Substitutions in a minibinder against an ArsR-family regulator

The target was an ArsR-family transcriptional regulator from Clostridiaceae, possibly a single domain of it: MEIKADCFKALGDDTRLKILRMLSDGKKCACDIQENFQLKQPTISHHMKILQQTGLVLVEKRGRWMFYGLNNERLQELQQFIDTELINNNQFDYILSDEDCDGTRKKQI

The starting binder had 85 residues: SEEDERLDRFFEGVERDNPALYRPFADADGEYDDEGVRILKAQGLSAEEAAEEAARKYGLSPEQYEDIKRLLEEAYRDYDERVNQ

Predicted complex (target, then binder):
């Protein structure tokens, strides 16, 4: 999945993680989010655009207000990647050196 | 956080010193403002050039520069799509 790295980069920020956690119990507008961070509006909007651009957050327009919610399908895709490619991966298609990076032989079990 | 305080100072400085660059990032209900991009393009600036100048002036981290550049590139693309209909 070609955009997984961008999603993980977006998750690699404490403020964005807190925002995503806030959205876990329902959609929220930007003002609700801003009240919790003591940050200026363009900084909050910057974070929301990053989350939206990577697909982690969906936007719904209600009149002139924008409401943000989690993209559960996208989060499930990331969860599935971790589960199948990292934790439970039975495929090995990489080359392993017989030596450690300093030229010594790797330890045998 | 220090990174967020840096972003606050960046947006303050850009709002003061380069209103055309500020407008794409202003809170416009998730939509980019056409006038800022129009002015930047009339000055002959690509999204990358405009973002690079601002990032150096206000001291963004490399990651923050990439985020700002990417968002400005999106604003340029949206503008081009609207005016080329």
């Amino acid at each position: 999945m070609e955009i997984k790295a961008d999603c993980f980069k977006a998750l690699g920020d404490d403020t964005r993680l807190k925002i995503l956690r806030m959205l876990s119990d329902g959609k929220k507008c930007a003002c609700d989010i801003q009240e919790n961070f003591q940050l200026k509006q363009p900084t909050i909007s910057h974070h929301m655009k990053i989350l939206q651009q990577t697909g982690l957050v969906l936007v719904e327009k209600r009149g002139r207000w924008m409401f943000y919610g989690l993209n559960n399908e996208r989060l499930q895709e990331l969860q599935q990647f971790i589960d199948t490619e990292l934790i439970n991966n039975n495929q090995f298609d990489y080359i392993l050196s017989d030596e450690d990076c300093d030229g010594t032989r790797k330890k045998q079990i | 956080s220090e990174e967020d305080e840096r972003l606050d100072r960046f947006f303050e400085g850009v709002e003061r010193d380069n209103p055309a660059l500020y407008r794409p990032f202003a809170d416009a209900d998730g939509e980019y403002d056409d006038e800022g991009v129009r002015i930047l393009k009339a000055q002959g600036l690509s999204a990358e050039e405009a973002a690079e100048e601002a990032a150096r002036k206000y001291g963004l981290s490399p990651e923050q520069y990439e985020d700002i550049k990417r968002l400005l590139e999106e604003a340029y693309r949206d503008y081009d799509e609207r005016v080329n209909q």

The site centred on the target helix running from Gln41 to Gln53, with Leu39 and Lys40 in the preceding loop. The binder's first helix lay against the start of this stretch, and its fifth helix met His46, Lys49, Ile50 and Gln53 farther along. Every structure here was computed, and every verdict on binding came from prediction, not measurement. Substitutions always refer to the binder, and each design was built on, and compared with, the best design so far.

The first design, p.Tyr22Lys + p.Phe25Leu + p.Ala26Lys, ranked far worse than the start. The original residues, all in helix 2, had only grazed the target's Pro42 or Lys49, and the variant could not be docked with confidence. Adding lysines near Lys49 may have caused repulsion, and removing aromatic rings may have loosened the binder, but the effects could not be separated.

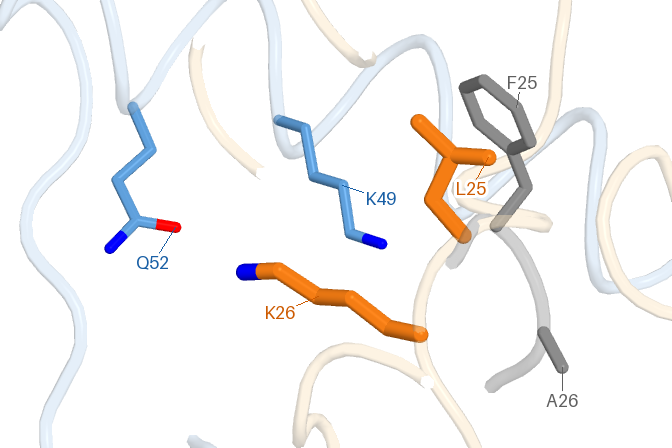
Substitutions p.Phe25Leu and p.Ala26Lys, laid onto the earlier pose near target Lys49 and Gln52, with old side chains gray, new ones orange and target residues blue. Throughout, dashed lines are the polar contacts of just the one model drawn; some don't hold up in repeat predictions, and the text doesn't count them.

On its own, p.Phe25Asp gave a large predicted loss, and no reliable complex emerged. The light contact of Phe25 with the target's Pro42 and Lys49 hardly explained so large an effect. The ring may have supported the binder's own packing, a role that a small, charged side chain fills poorly.

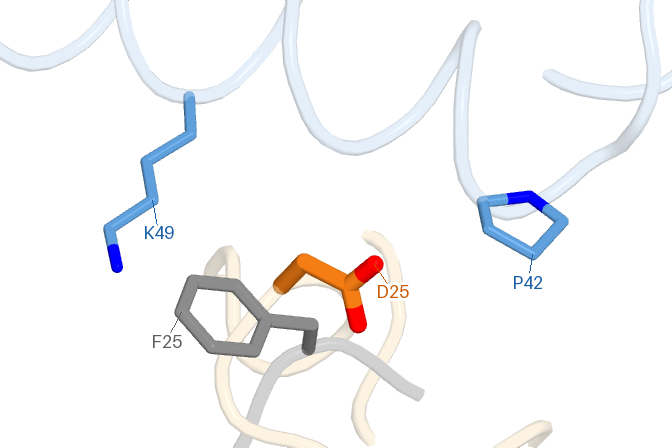
Substitution p.Phe25Asp beside target Pro42 and Lys49.

With p.Asp67Arg, the binder was much less likely to bind, by the model. Asp67, in helix 5, had rested against the target's Ile50, whereas the arginine variant found no dependable placement. A short acidic side chain probably suited this spot, close to the target's Lys49, better than a long basic one.

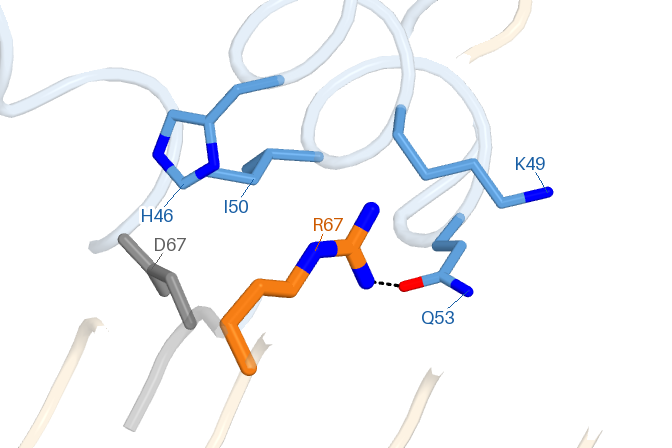
Substitution p.Asp67Arg with target His46, Lys49, Ile50 and Gln53.

The loop substitution p.Asp27Glu ranked about the same as the start and was not kept. Asp27 had brushed the target's Gln41 and Ser45, while the longer glutamate made no lasting contact. The hydrogen bond from binder Arg70 to target Gln53 also disappeared, suggesting that this bond mattered little.

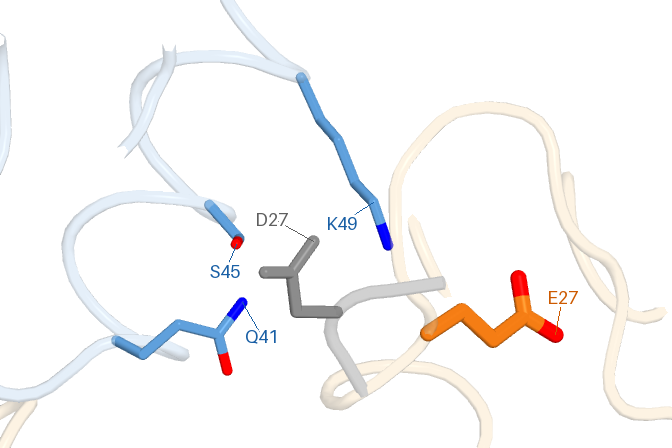
Substitution p.Asp27Glu near target Gln41, Ser45 and Lys49.

A large predicted loss followed p.Asp8Asn + p.Asp29Ala, which left the binder's position uncertain. Asp8, in helix 1, had packed against the target's Lys40 and hydrogen-bonded to its backbone and to Thr43. Loop residue Asp29 had only skimmed the target's Arg64 and Met66. Asparagine keeps the size of aspartate but lacks its charge, which is often favorable at the start of a helix. That made position 8 the likelier cause, though it was not tested alone.

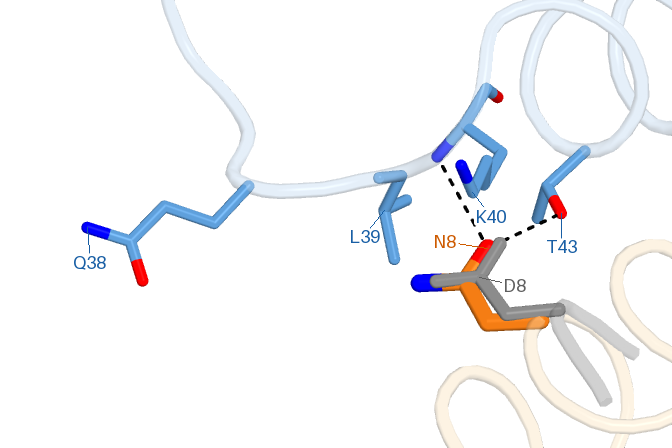
Substitution p.Asp8Asn with target Leu39, Lys40 and Thr43.

The pair p.Leu7Lys + p.Ile68Phe also ranked far worse, with no trustworthy arrangement of the chains. Leu7 and Ile68 had converged on the target's His46 from helices 1 and 5, and Leu7 had also covered Thr43. Either a charge or a bulky ring could have disturbed this close, aliphatic packing.

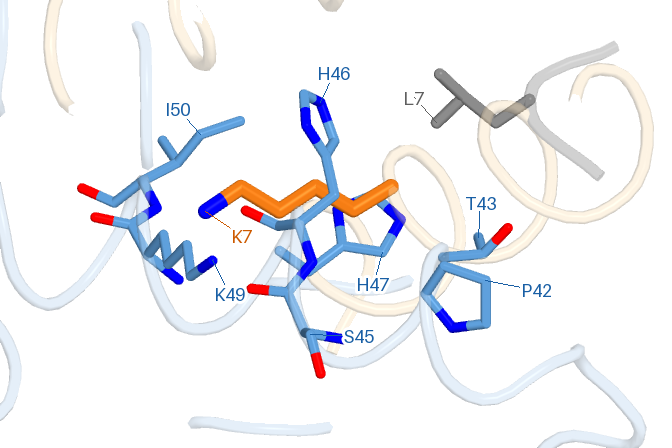
Substitution p.Leu7Lys, laid onto the earlier pose near target Thr43, His46 and His47.

The model rated p.Leu7Phe + p.Asp29Ser far less likely to bind and could not settle on a pose. Phenylalanine kept position 7 hydrophobic, so the space beside the target's Thr43 and His46 may have required leucine's size and shape. A contribution from the peripheral change at position 29 could not be excluded.

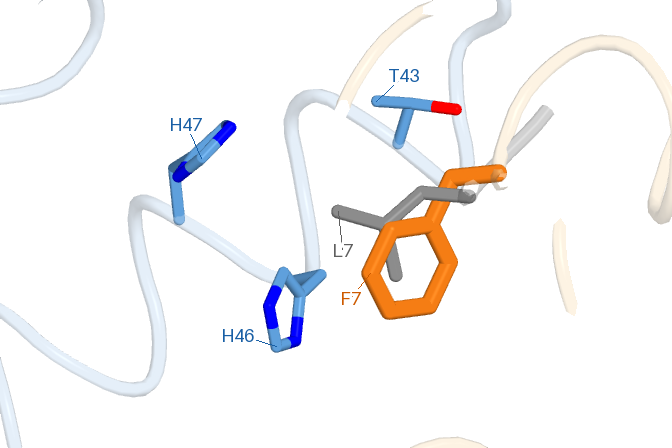
Substitution p.Leu7Phe against target Thr43, His46 and His47.

The single substitution p.Phe11Arg produced a large predicted loss. Phe11, one turn along helix 1 from Leu7, had packed against the target's Pro42, Thr43 and His46, and no credible complex formed without it. Aromatic rings pack well against proline and histidine, and a flexible, charged arginine probably could not provide the same surface.

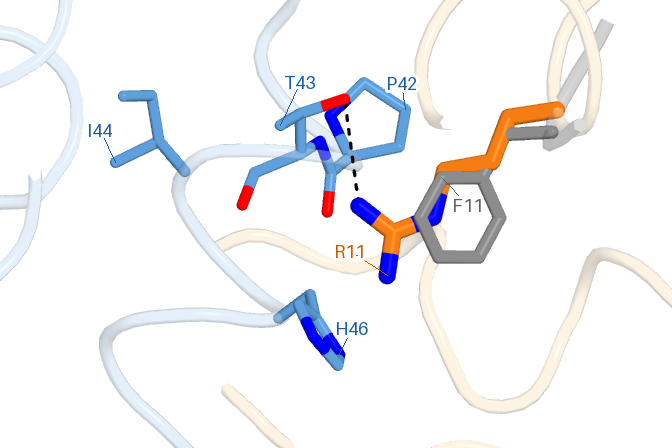
Substitution p.Phe11Arg with target Pro42, Thr43 and His46.

Combining p.Asp4Asn + p.Asp29Ser + p.Ile68Tyr made the binder rank far worse, again without a reliable pose. Asp4 had hydrogen-bonded to the target's Thr15 and His47 and packed against Leu39, despite lying near the like-charged Asp13. Removing that charge did not rescue a design that also placed a large ring at position 68, beside the target's His46. No one substitution could be blamed.

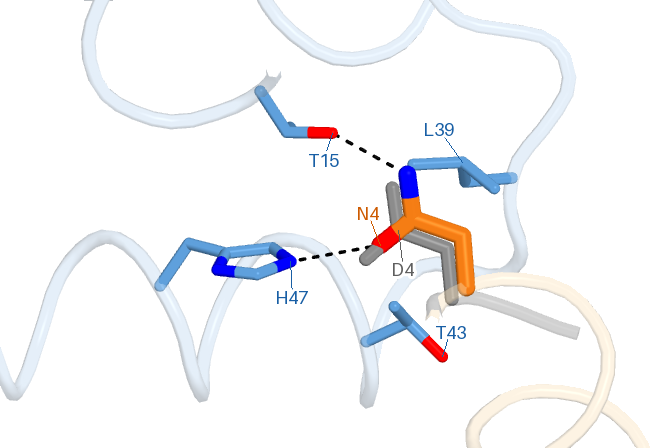
Substitution p.Asp4Asn among target Thr15, Leu39, Thr43 and His47.

After p.Arg70Thr, predicted binding fell sharply and the docking became uncertain. Arg70 had packed against and hydrogen-bonded to the target's Gln53. Since p.Asp27Glu had shed that bond without penalty, its loss was an inadequate explanation. Threonine may have been too short to pack there, or its β-branch may have destabilized helix 5.

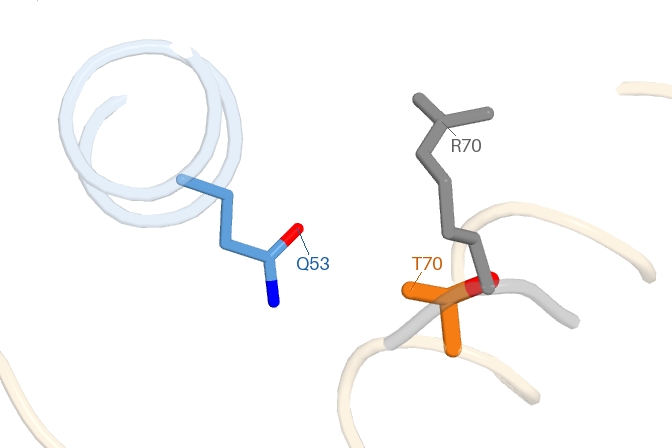
Substitution p.Arg70Thr beside target Gln53.

The design p.Asp8Glu + p.Ala28Phe + p.Glu81Arg ranked better and became the best design so far. Ala28 had made no lasting contact, but Phe28 reached from the binder's loop into a largely hydrophobic patch formed by the target's Ala30, Gln41, Ile44, Ser45, Met48 and Tyr68. Glu8 kept the negative charge and hydrogen bonds to Thr43 and the Lys40 backbone, and now also packed against Leu39. Position 81 stayed out of the interface, while binder Glu12 lost its packing and salt bridge with the target's Lys40. Burial of the new ring was a plausible source of the gain, although no variant isolated it.

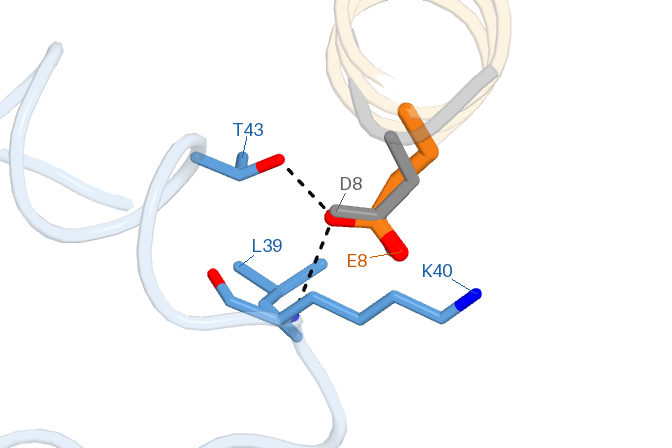
Substitution p.Asp8Glu with target Leu39, Lys40 and Thr43.

Adding p.Asp29Pro brought a further predicted gain, and it was carried forward. Where aspartate had only grazed the target's Met66, proline packed against Met48, Lys49, Gln52 and Tyr68, and its backbone hydrogen-bonded to that tyrosine. Nearby, binder Phe28 reached the target's Ile33, and the backbone of binder Phe25 bonded to Ser45. Proline probably both stiffened the loop and supplied a nonpolar surface that aspartate, alanine and serine could not match.

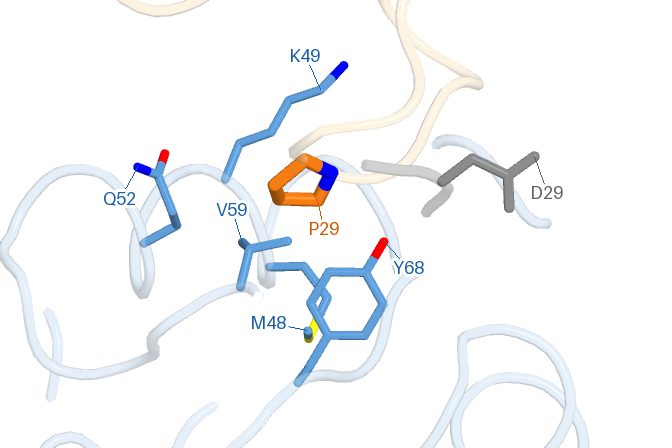
Substitution p.Asp29Pro, with the old binder laid onto the new pose, near target Met48, Lys49, Gln52 and Tyr68.

The helix 5 pair p.Asp67Leu + p.Glu74Tyr was much less likely to bind, by the model. Tyr74 packed against the target's Lys49 and Gln53, where glutamate had by then been making only slight contact with Gln53, and binder Glu3 gained a hydrogen bond to His46. However, Leu67 gave up the contact with Ile50 and merely brushed His46. Binder Phe11 and Ile68 both came away from His46, and Arg70 from Gln53. The new contacts apparently did not compensate for the disrupted centre.

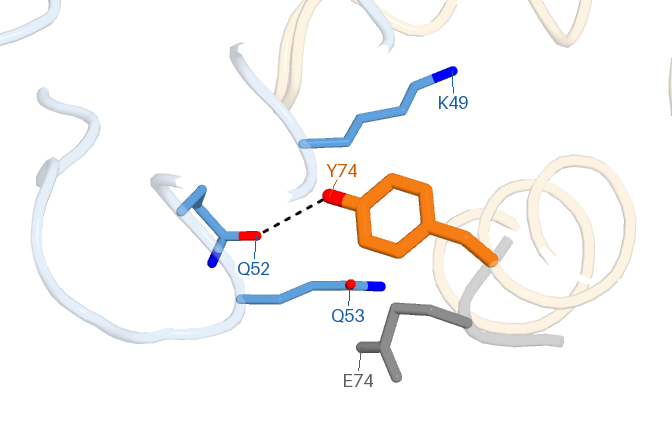
Substitution p.Glu74Tyr near target Lys49, Gln52 and Gln53.

The substitution p.Phe11Leu ranked far worse and yielded no convincing complex. Leucine was hydrophobic, yet it served no better than arginine had. Together, the two results suggested that the target's Pro42, Thr43 and His46 called for a broad, flat ring.

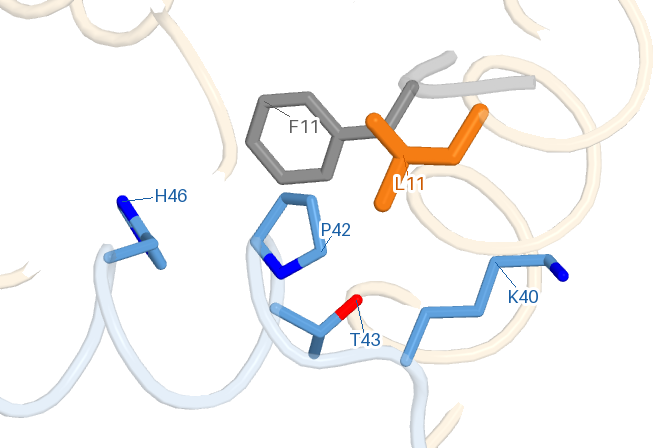
Substitution p.Phe11Leu with target Lys40, Pro42, Thr43 and His46.

Exchanging one isomer for another, p.Ile68Leu, caused a large predicted loss. Leu68 no longer held the contact with the target's His46, and a new hydrogen bond from binder Glu31 to target Tyr68 did not make up for it. With size and hydrophobicity unchanged, isoleucine's branching seemed to matter, consistent with the earlier losses in designs carrying phenylalanine or tyrosine there.

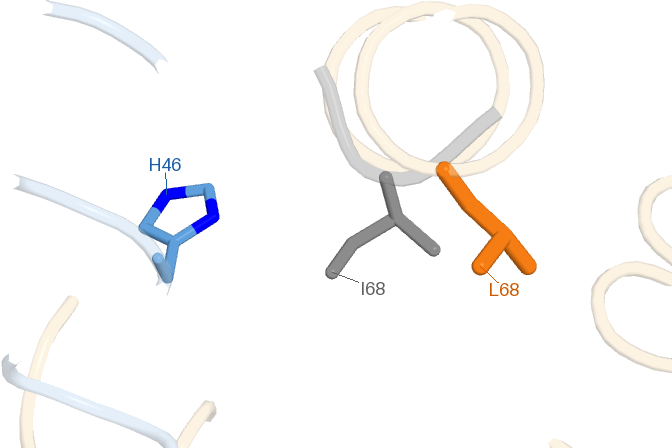
Substitution p.Ile68Leu beside target His46.

With p.Glu3His + p.Asp4Thr, the design ranked far worse and its placement was unresolved. Glu3 had made no persistent contact, which pointed toward the loss of Asp4 and its hydrogen bonds to the target's Thr15 and His47. Neither threonine nor asparagine offers a carboxylate, but neither had been tried alone.

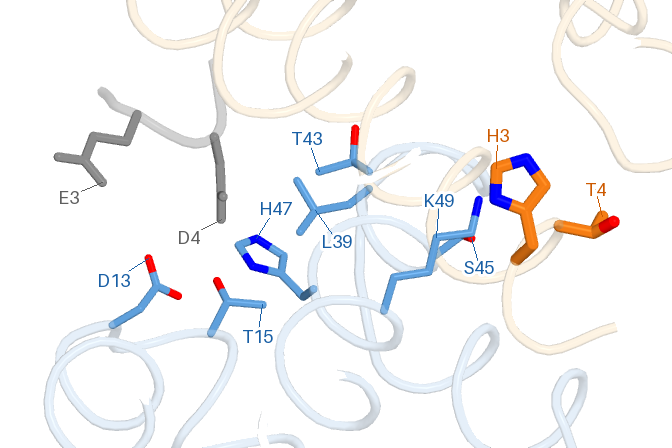
Substitutions p.Glu3His and p.Asp4Thr, laid onto the earlier pose near target Asp13, Thr15, Leu39 and His47.

For p.Leu7Phe + p.Phe25Trp + p.Phe28Val, the predicted loss was large, and no dependable pose remained. Valine was probably too small for the target patch around Ile33, Ile44 and Met48 that Phe28 had filled. Tryptophan may have displaced the backbone at position 25, which had bonded to the target's Ser45 and Lys49, and p.Leu7Phe had appeared in a losing design before. Any of these could have been responsible.

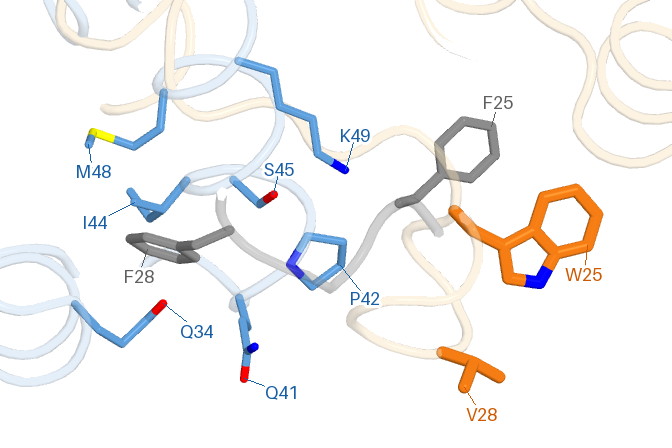
Substitutions p.Phe25Trp and p.Phe28Val, laid onto the earlier pose near target Pro42, Ile44, Ser45, Met48 and Lys49.

The design p.Glu12Asp + p.Pro24Ile was more likely to bind, by the model, and was kept. Glu12 had been left in only marginal contact with the target's Lys40, and the shorter aspartate restored a salt bridge. Ile24, in helix 2, retained the backbone hydrogen bond to the target's Lys49 without adding side-chain contact. The salt bridge was the visible improvement, though removing proline might also have helped the helix.

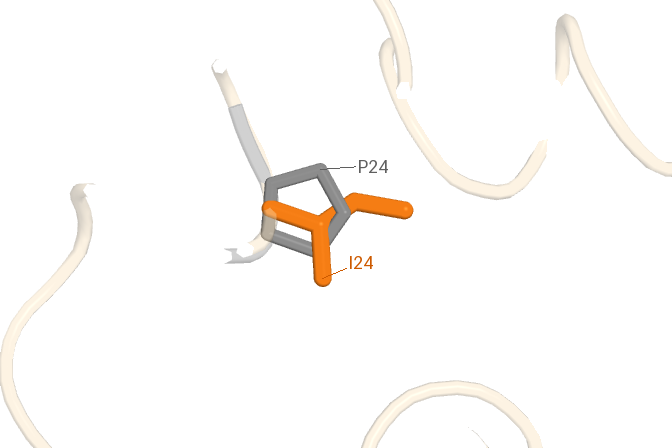
Substitution p.Pro24Ile, with no target residue close enough to be drawn.

That design was the best overall, ranking far better than the start with a confidently predicted interface. It carried p.Asp8Glu + p.Glu12Asp + p.Pro24Ile + p.Ala28Phe + p.Asp29Pro + p.Glu81Arg: SEEDERLERFFDGVERDNPALYRIFADFPGEYDDEGVRILKAQGLSAEEAAEEAARKYGLSPEQYEDIKRLLEEAYRDYDRRVNQ

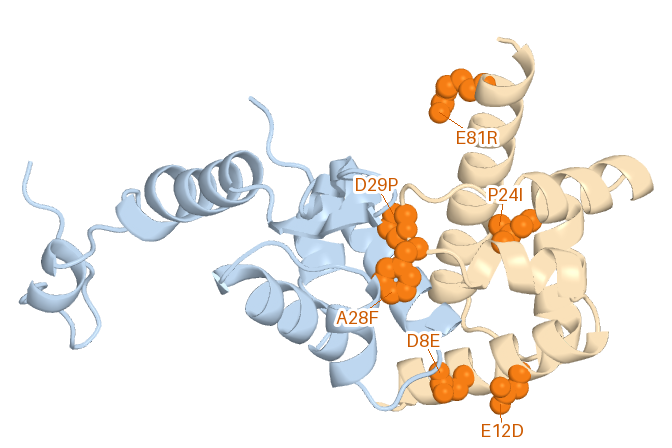
The final complex, with the target pale blue, the binder pale orange and side chains that differ from the start as orange spheres.

The predictions favored a binder that enclosed the target's His46 in closely fitted hydrophobic side chains: Leu7, aromatic Phe11, β-branched Ile68 and Leu71. They favored short Asp67 beside the target's Ile50, and acidic residues along helix 1, with Asp4 at the target's Thr15 and His47, and Glu8 and Asp12 at Lys40. They also favored a large ring at binder position 28 and proline at 29, covering the target patch around Ile44, Met48 and Tyr68, with neighbouring backbone groups bonding to Ser45 and Lys49. Phe25 and Arg70 were best retained, for reasons their contacts did not fully explain. The changes to avoid were new positive charge near the target's His46 and Lys49, removal of the acids at binder positions 4 and 8, and reshaping of the side chains around His46, where even conservative substitutions brought large predicted losses.